Biochemist: What is the target, and where does the binder sit?

Structural biologist: It is bacterial excinuclease ABC subunit C, a DNA repair protein, or possibly one domain of it. The site spans the strand from arginine through serine near the middle of the chain, neighbouring helices and the C-terminal tail. All structures and binding outcomes here are computed predictions, not measurements.

Biochemist: The target sequence is MFIVYILFSETIDMYYVGHTANIKDRLVRHNQGRSKSTKRGIPWRLMYSESFKTKPEAYQREMQIKKKKSRKYIENLINSSE

The starting nanobody, numbered sequentially rather than by an antibody scheme, is QVQLQESGGGLVQAGGSLRLSCAASGNTRVLNNMGWYRQAPGKEREFVAAIVPLGITDYADSVKGRFTISRDNAKNTVYLQMNSLKPEDTAVYYCASGLRTYWGQGTQVTVSS

Predicted structure:
Amino acid sequence: MFIVYILFSETIDMYYVGHTANIKDRLVRHNQGRSKSTKRGIPWRLMYSESFKTKPEAYQREMQIKKKKSRKYIENLINSSE
Amino acid sequence: QVQLQESGGGLVQAGGSLRLSCAASGNTRVLNNMGWYRQAPGKEREFVAAIVPLGITDYADSVKGRFTISRDNAKNTVYLQMNSLKPEDTAVYYCASGLRTYWGQGTQVTVSS
């Protein structure tokens, strides 16, 4: 199982989108500063998750979300819970 | 719209436990993405716990291992089980939707030493 997730940082008022096979480990790594792209926004809070059977499916969904380049689109995902 | 109502707060001795409830009415799909926040007097509101789709949970470091967020979809309710309470956990506790668009009115938790 692979998870597409969205994090939010109150520190920099930004969202981060990624995918992982282990969401608990990944969230810890983001908040320990082990990821350059999210380091300046610590602490990050988990706001959204969506599961997929395969990594290619999760990757495609992550890219689909990122390609929207839309904070409102991300916020709609989080609010609709679907 | 969505209405959120917290309950279960009160006065408790250090080391004790409380269970907070957040009952949702209206569009209950909001229960898939809910969080608990708290605000002590003179301090900024801070994140406590969240539960997101798939039932995945996230906690502030200060409460990890002591607090547990859970969800009962049949009752349209999200819970915060608070164990091993400390005086520094004293605050008004709020539940909120994922983007914090909808907030409850808050419930007071007071932990005496």

The first candidate is V52P, in CDR2, where the binder's valine rests against target L46 and M47. What happens?

Structural biologist: It is predicted to bind much more weakly, and no reliable pose emerges. Proline may distort the loop where it meets the target strand.

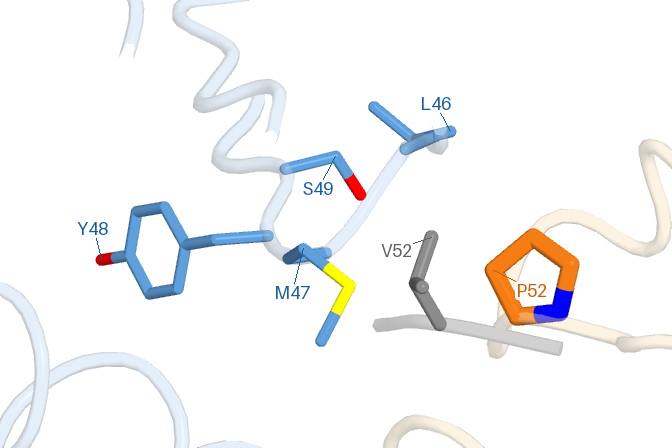
V52P beside target L46, M47, Y48 and S49, with the old side chain gray, the new one orange and target residues blue. The close-ups each come from a single predicted structure, whose polar contacts are dashed; the discussion ignores those that don't recur across predictions.

Biochemist: What about T57N? That CDR2 threonine makes no lasting target contact.

Structural biologist: Predicted affinity is far lower, and the placement is uncertain. The contacts don't explain it; perhaps threonine's branched side chain supports the local backbone shape.

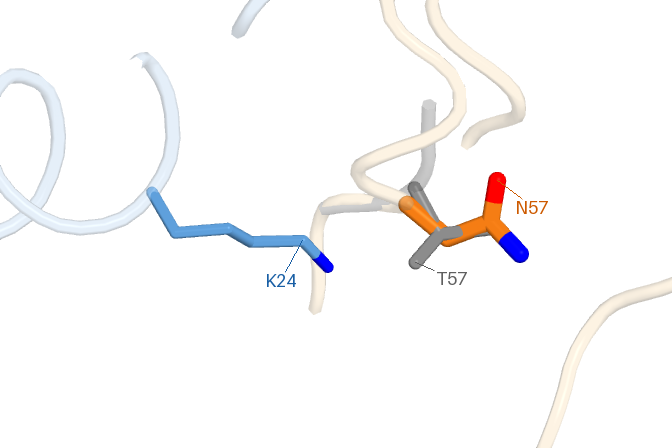
T57N near target K24, with the variant overlaid on the earlier pose.

Biochemist: In CDR3, glycine 98 only grazes target M47 and I78. How does G98F fare?

Structural biologist: It is expected to be a much weaker binder, with no settled position. A rigid aromatic ring may not fit there.

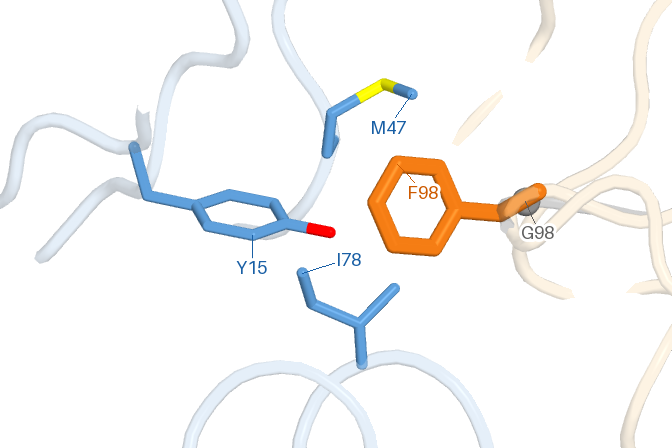
G98F with target Y15, M47 and I78.

Biochemist: Take I56Q/L99N. The binder's I56 packs against target I23 and L46, and its L99 against E75, I78 and N79.

Structural biologist: The predicted effect is negative, and the complex is poorly defined. Both substitutions trade hydrophobic packing for polar amides, so either could be responsible.

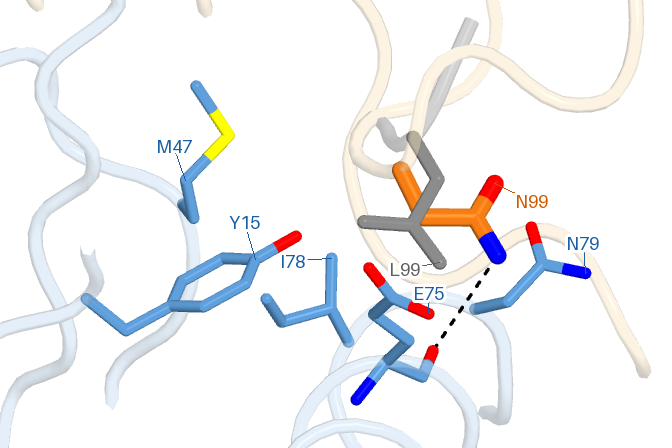
L99N with target Y15, M47, E75, I78 and N79.

Biochemist: And N33I/L54F/G98L? Binder N33, in CDR1, hydrogen-bonds to the backbone of target M47 and I78. Binder L54 lies against target I3, S49, E50 and S51, and G98 has only its light contact.

Structural biologist: This is expected to reduce affinity sharply, leaving no trustworthy pose. Isoleucine cannot make asparagine's side-chain hydrogen bonds, but the substitutions can't be judged separately.

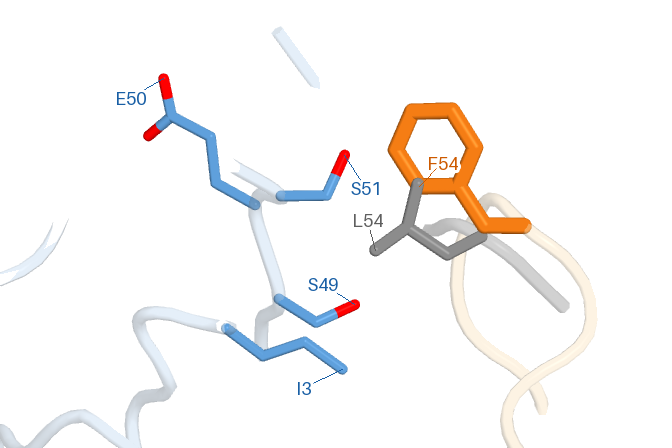
L54F with target I3, S49, E50 and S51, the variant overlaid on the earlier pose.

Biochemist: L54A/G98H alters two of those same binder positions. What is the result?

Structural biologist: Predicted affinity is much lower, with the docking unresolved. Histidine puts another ring at position 98, which may crowd it, although the shortened residue 54 could contribute.

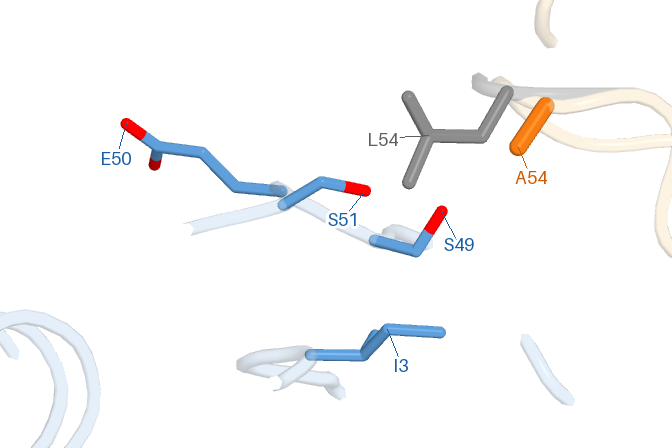
L54A with target I3, S49, E50 and S51.

Biochemist: Next is R29I/N33M/L99V. Binder R29 brushes target S80 and S81, N33 makes its backbone bonds, and L99 lies on the C-terminal helix.

Structural biologist: It is predicted to bind far more weakly and has no dependable arrangement. Losing the amide at 33 is one possible cause among several.

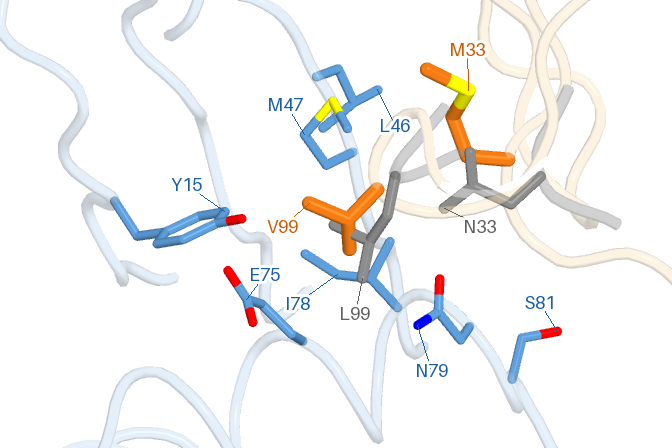
L99V and N33M with target residues including M47, E75, I78 and N79.

Biochemist: How about N32F/T57W/L99Q? Binder N32 and T57 have no persistent contacts, while L99 has its helix packing.

Structural biologist: The predicted effect is strongly negative, and no clear binding mode appears. The new aromatics could disturb the loops, or glutamine could suit the helix poorly.

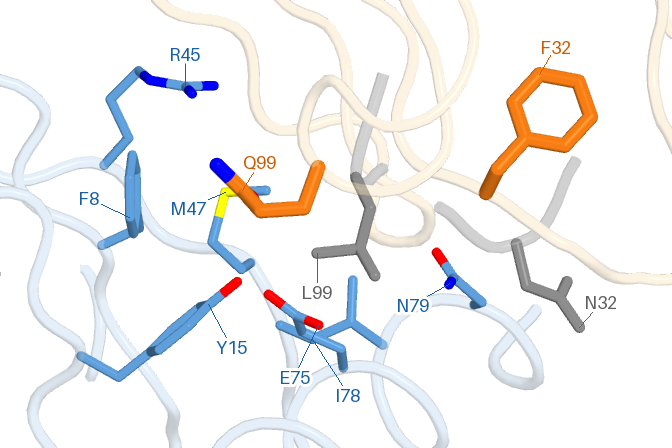
L99Q and N32F with target residues including Y15, M47, I78 and N79.

Biochemist: Consider V52Y/L54I/G98D. Binder V52 and L54 lie along the target strand, and G98 sits near target M47 and I78.

Structural biologist: It is expected to be a far weaker binder, without a credible pose. Tyrosine may be too large, and aspartate would bring charge to a hydrophobic patch.

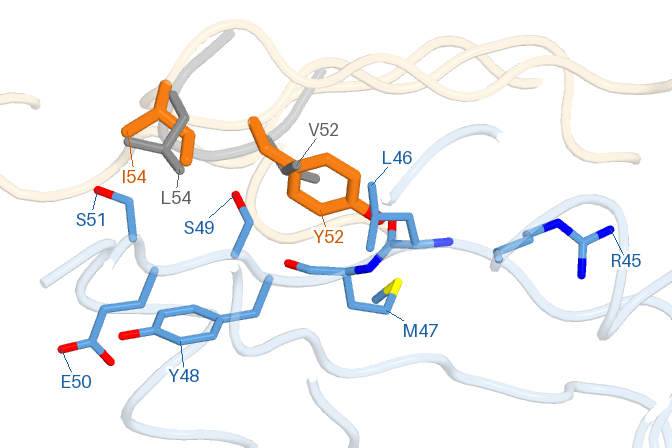
L54I and V52Y along target R45 to S51, with the variant overlaid on the earlier pose.

Biochemist: What of Y59L/G98L/R100K? Binder Y59 has no steady partner, G98 skims target M47 and I78, and R100 forms a salt bridge with target E10.

Structural biologist: It is predicted to bind much more tightly and becomes the baseline. Binder L98 packs against target M47, K100 keeps the salt bridge, and L59 just reaches target R45. Binder D58 gains a salt bridge to R45 and N33 a hydrogen bond to target S81, while L54 loses its packing on target S49 and E50. Leucine plausibly fills space beside the methionine, though this candidate doesn't isolate it. G98L was also in N33I/L54F/G98L, so context evidently matters.

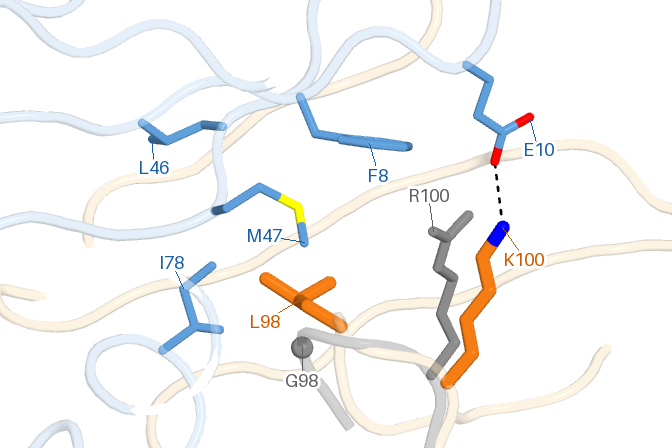
R100K and G98L with target F8, E10, L46, M47 and I78.

Biochemist: From there, P53T. This binder proline makes a backbone hydrogen bond to target S49.

Structural biologist: Predicted affinity is higher, so it joins the baseline. Threonine keeps that bond, binder L54 regains target E50, and binder I56 reaches target I3. Binder N33 bonds to the backbone of target I78 instead of to M47 and S81, and binder N32 loses contact with S81. Removing proline's constraint may let CDR2 settle better.

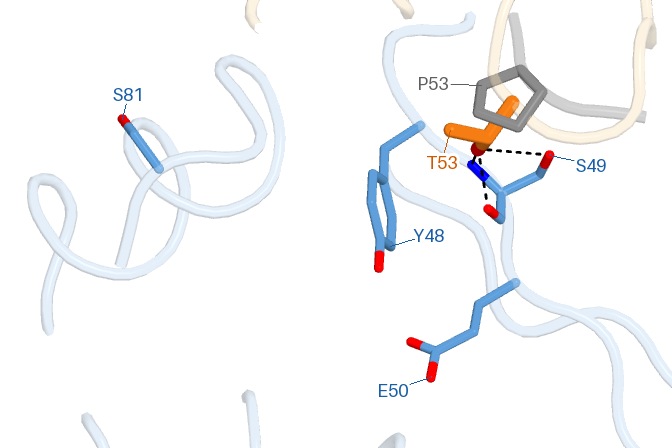
P53T with target Y48, S49, E50 and S81.

Biochemist: And M34A/L99G? Binder M34 has no regular target contact, while L99 still packs against target E75, I78 and N79.

Structural biologist: The pair is expected to enhance affinity and is carried forward. Binder G99 makes a backbone hydrogen bond to target N79, and A34 stays off the interface. Binder N33 now packs against target Y48, and L54 takes over the S49 bond from T53. Target I3 is met by L54 rather than I56, and the E50 contact goes. Glycine may let CDR3 approach the helix more closely, but alanine's share is unknown.

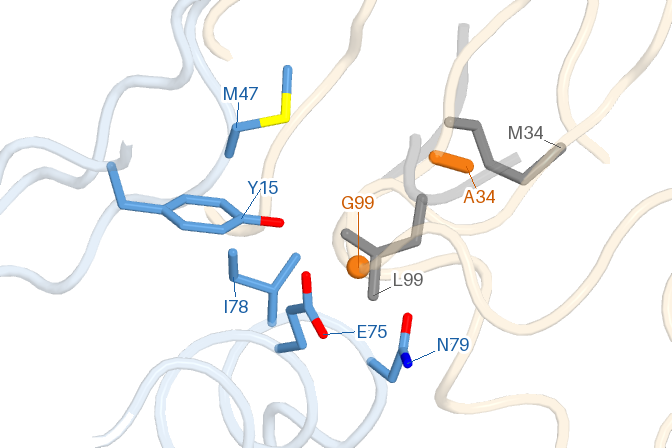
L99G and M34A with target Y15, M47, E75, I78 and N79.

Biochemist: Now A50G/V52P/T53P. Binder A50 lightly touches target L46, V52 packs against L46, M47 and Y48, and T53 skims S49 and S81.

Structural biologist: Predicted affinity is far lower, and the binder can't be placed reliably. V52P was damaging alone, and adjacent prolines probably restrict the loop further.

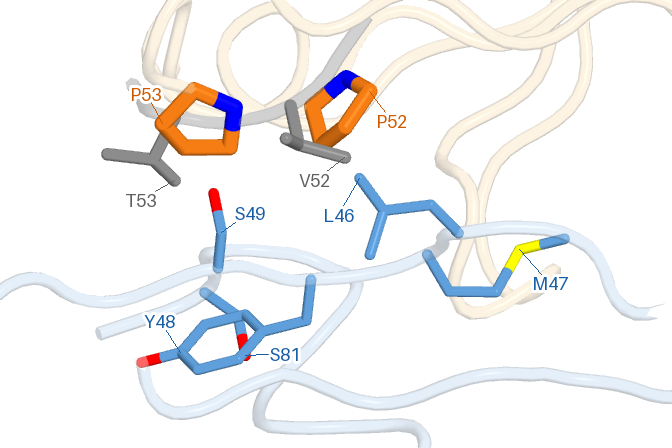
V52P and T53P with target L46 to S49 and S81.

Biochemist: What about V30I/L59Y/L98A? Binder V30 and L59 sit at the edge of target N79 and R45 respectively, and L98 packs against M47.

Structural biologist: This is expected to reduce affinity greatly. Binder I30 packs against N79, Y59 stays marginal, and A98 still meets M47. Binder D58 loses its packing on R45 and G99 its bond to N79, despite gains from N33 to target M47 and K100 to target E10. Alanine may be too small to hold CDR3 in place, though the other substitutions could matter.

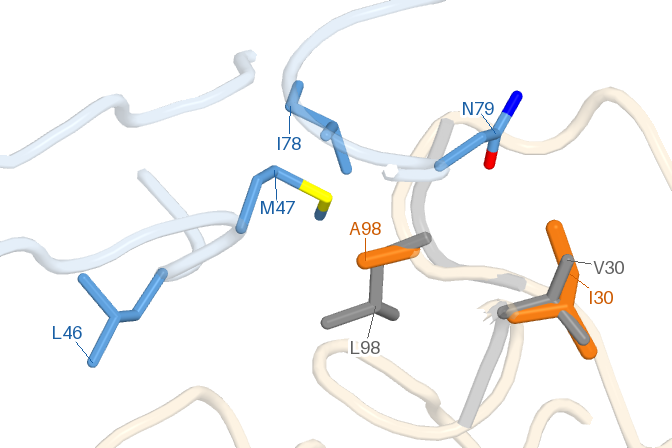
L98A and V30I with target L46, M47, I78 and N79.

Biochemist: And L98G alone, replacing the binder leucine that rests on target M47?

Structural biologist: It is predicted to bind much more weakly. Glycine only brushes target I78 and N79. Binder S97 and G99 lose their bonds to N79, and N33 leaves target Y48. New contacts from binder T57, K100 and T101 to target K24, E10 and N79 apparently don't compensate. This isolates the leucine, which probably anchors the loop.

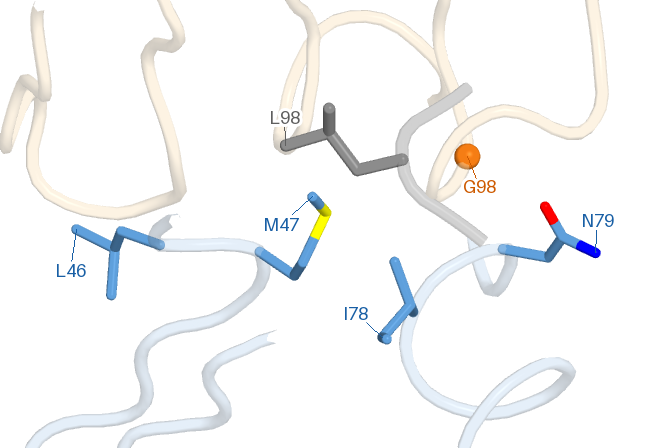
L98G with target L46, M47, I78 and N79.

Biochemist: Take L59M/S97R. Binder L59 grazes target R45, and S97 hydrogen-bonds to target N79.

Structural biologist: The predicted effect is negative. M59 remains peripheral, while R97 packs against N79 and bonds to its side chain and backbone. Binder L98 also bonds to N79, and T57 to target K24. However, binder G99 and T101 lose their N79 bonds, and L54 its bond to target S49. Arginine may displace a better network.

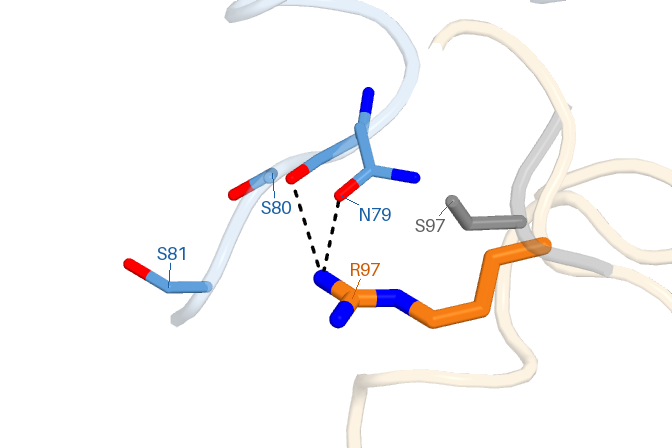
S97R with target N79, S80 and S81.

Biochemist: How does V30I/L54G fare? Binder V30 is barely in reach of target N79. Binder L54 packs against target I3, S49 and S51, with a backbone bond to S49.

Structural biologist: Predicted affinity is about unchanged, and the baseline stays. Binder I30 remains marginal and G54 has no stable contact, but T53 picks up the S49 bond. That backbone link may matter more than leucine's packing.

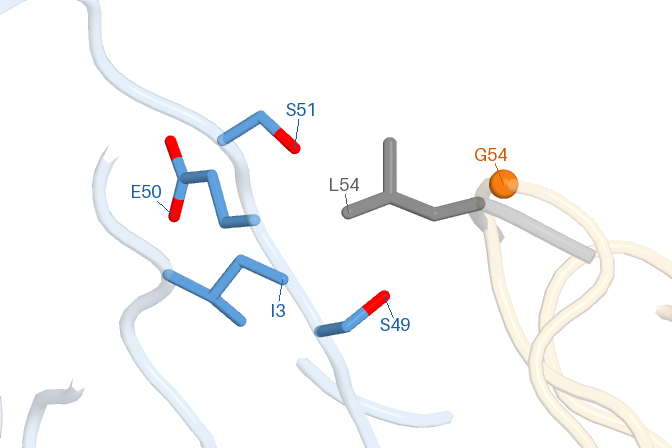
L54G with target I3, S49, E50 and S51.

Biochemist: Which design is best overall?

Structural biologist: The one carrying M34A/P53T/Y59L/G98L/L99G/R100K. It is predicted to bind far more tightly than the start, with a confidently modelled interface. Its sequence is QVQLQESGGGLVQAGGSLRLSCAASGNTRVLNNAGWYRQAPGKEREFVAAIVTLGITDLADSVKGRFTISRDNAKNTVYLQMNSLKPEDTAVYYCASLGKTYWGQGTQVTVSS

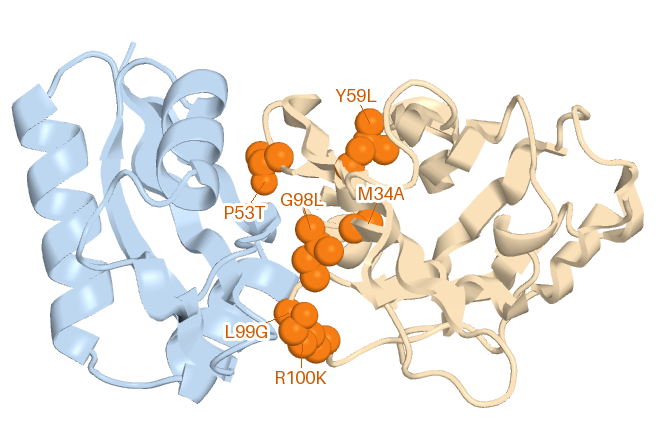
The final complex, with the target pale blue, the binder pale orange and side chains that differ from the start as orange spheres.

Biochemist: So what does this target want from a binder?

Structural biologist: The predictions favor hydrophobic cover over target L46 and M47, from binder V52, I56 and especially L98. Around it they favor polar partners: binder D58 for target R45 and the L46 backbone, N33 for the I78 backbone, and compact S97, G99 and T101 for N79. In the binder, threonine is preferred to proline at 53 and to asparagine at 57, while leucine at 54 looks dispensable if the bond to target S49 survives.

They disfavor proline at binder position 52, and glycine or phenylalanine at 98. On weaker evidence from combined substitutions, they also argue against replacing N33 with a hydrophobic residue, making 56 polar, putting alanine, histidine or aspartate at 98, or crowding target N79 with arginine at 97.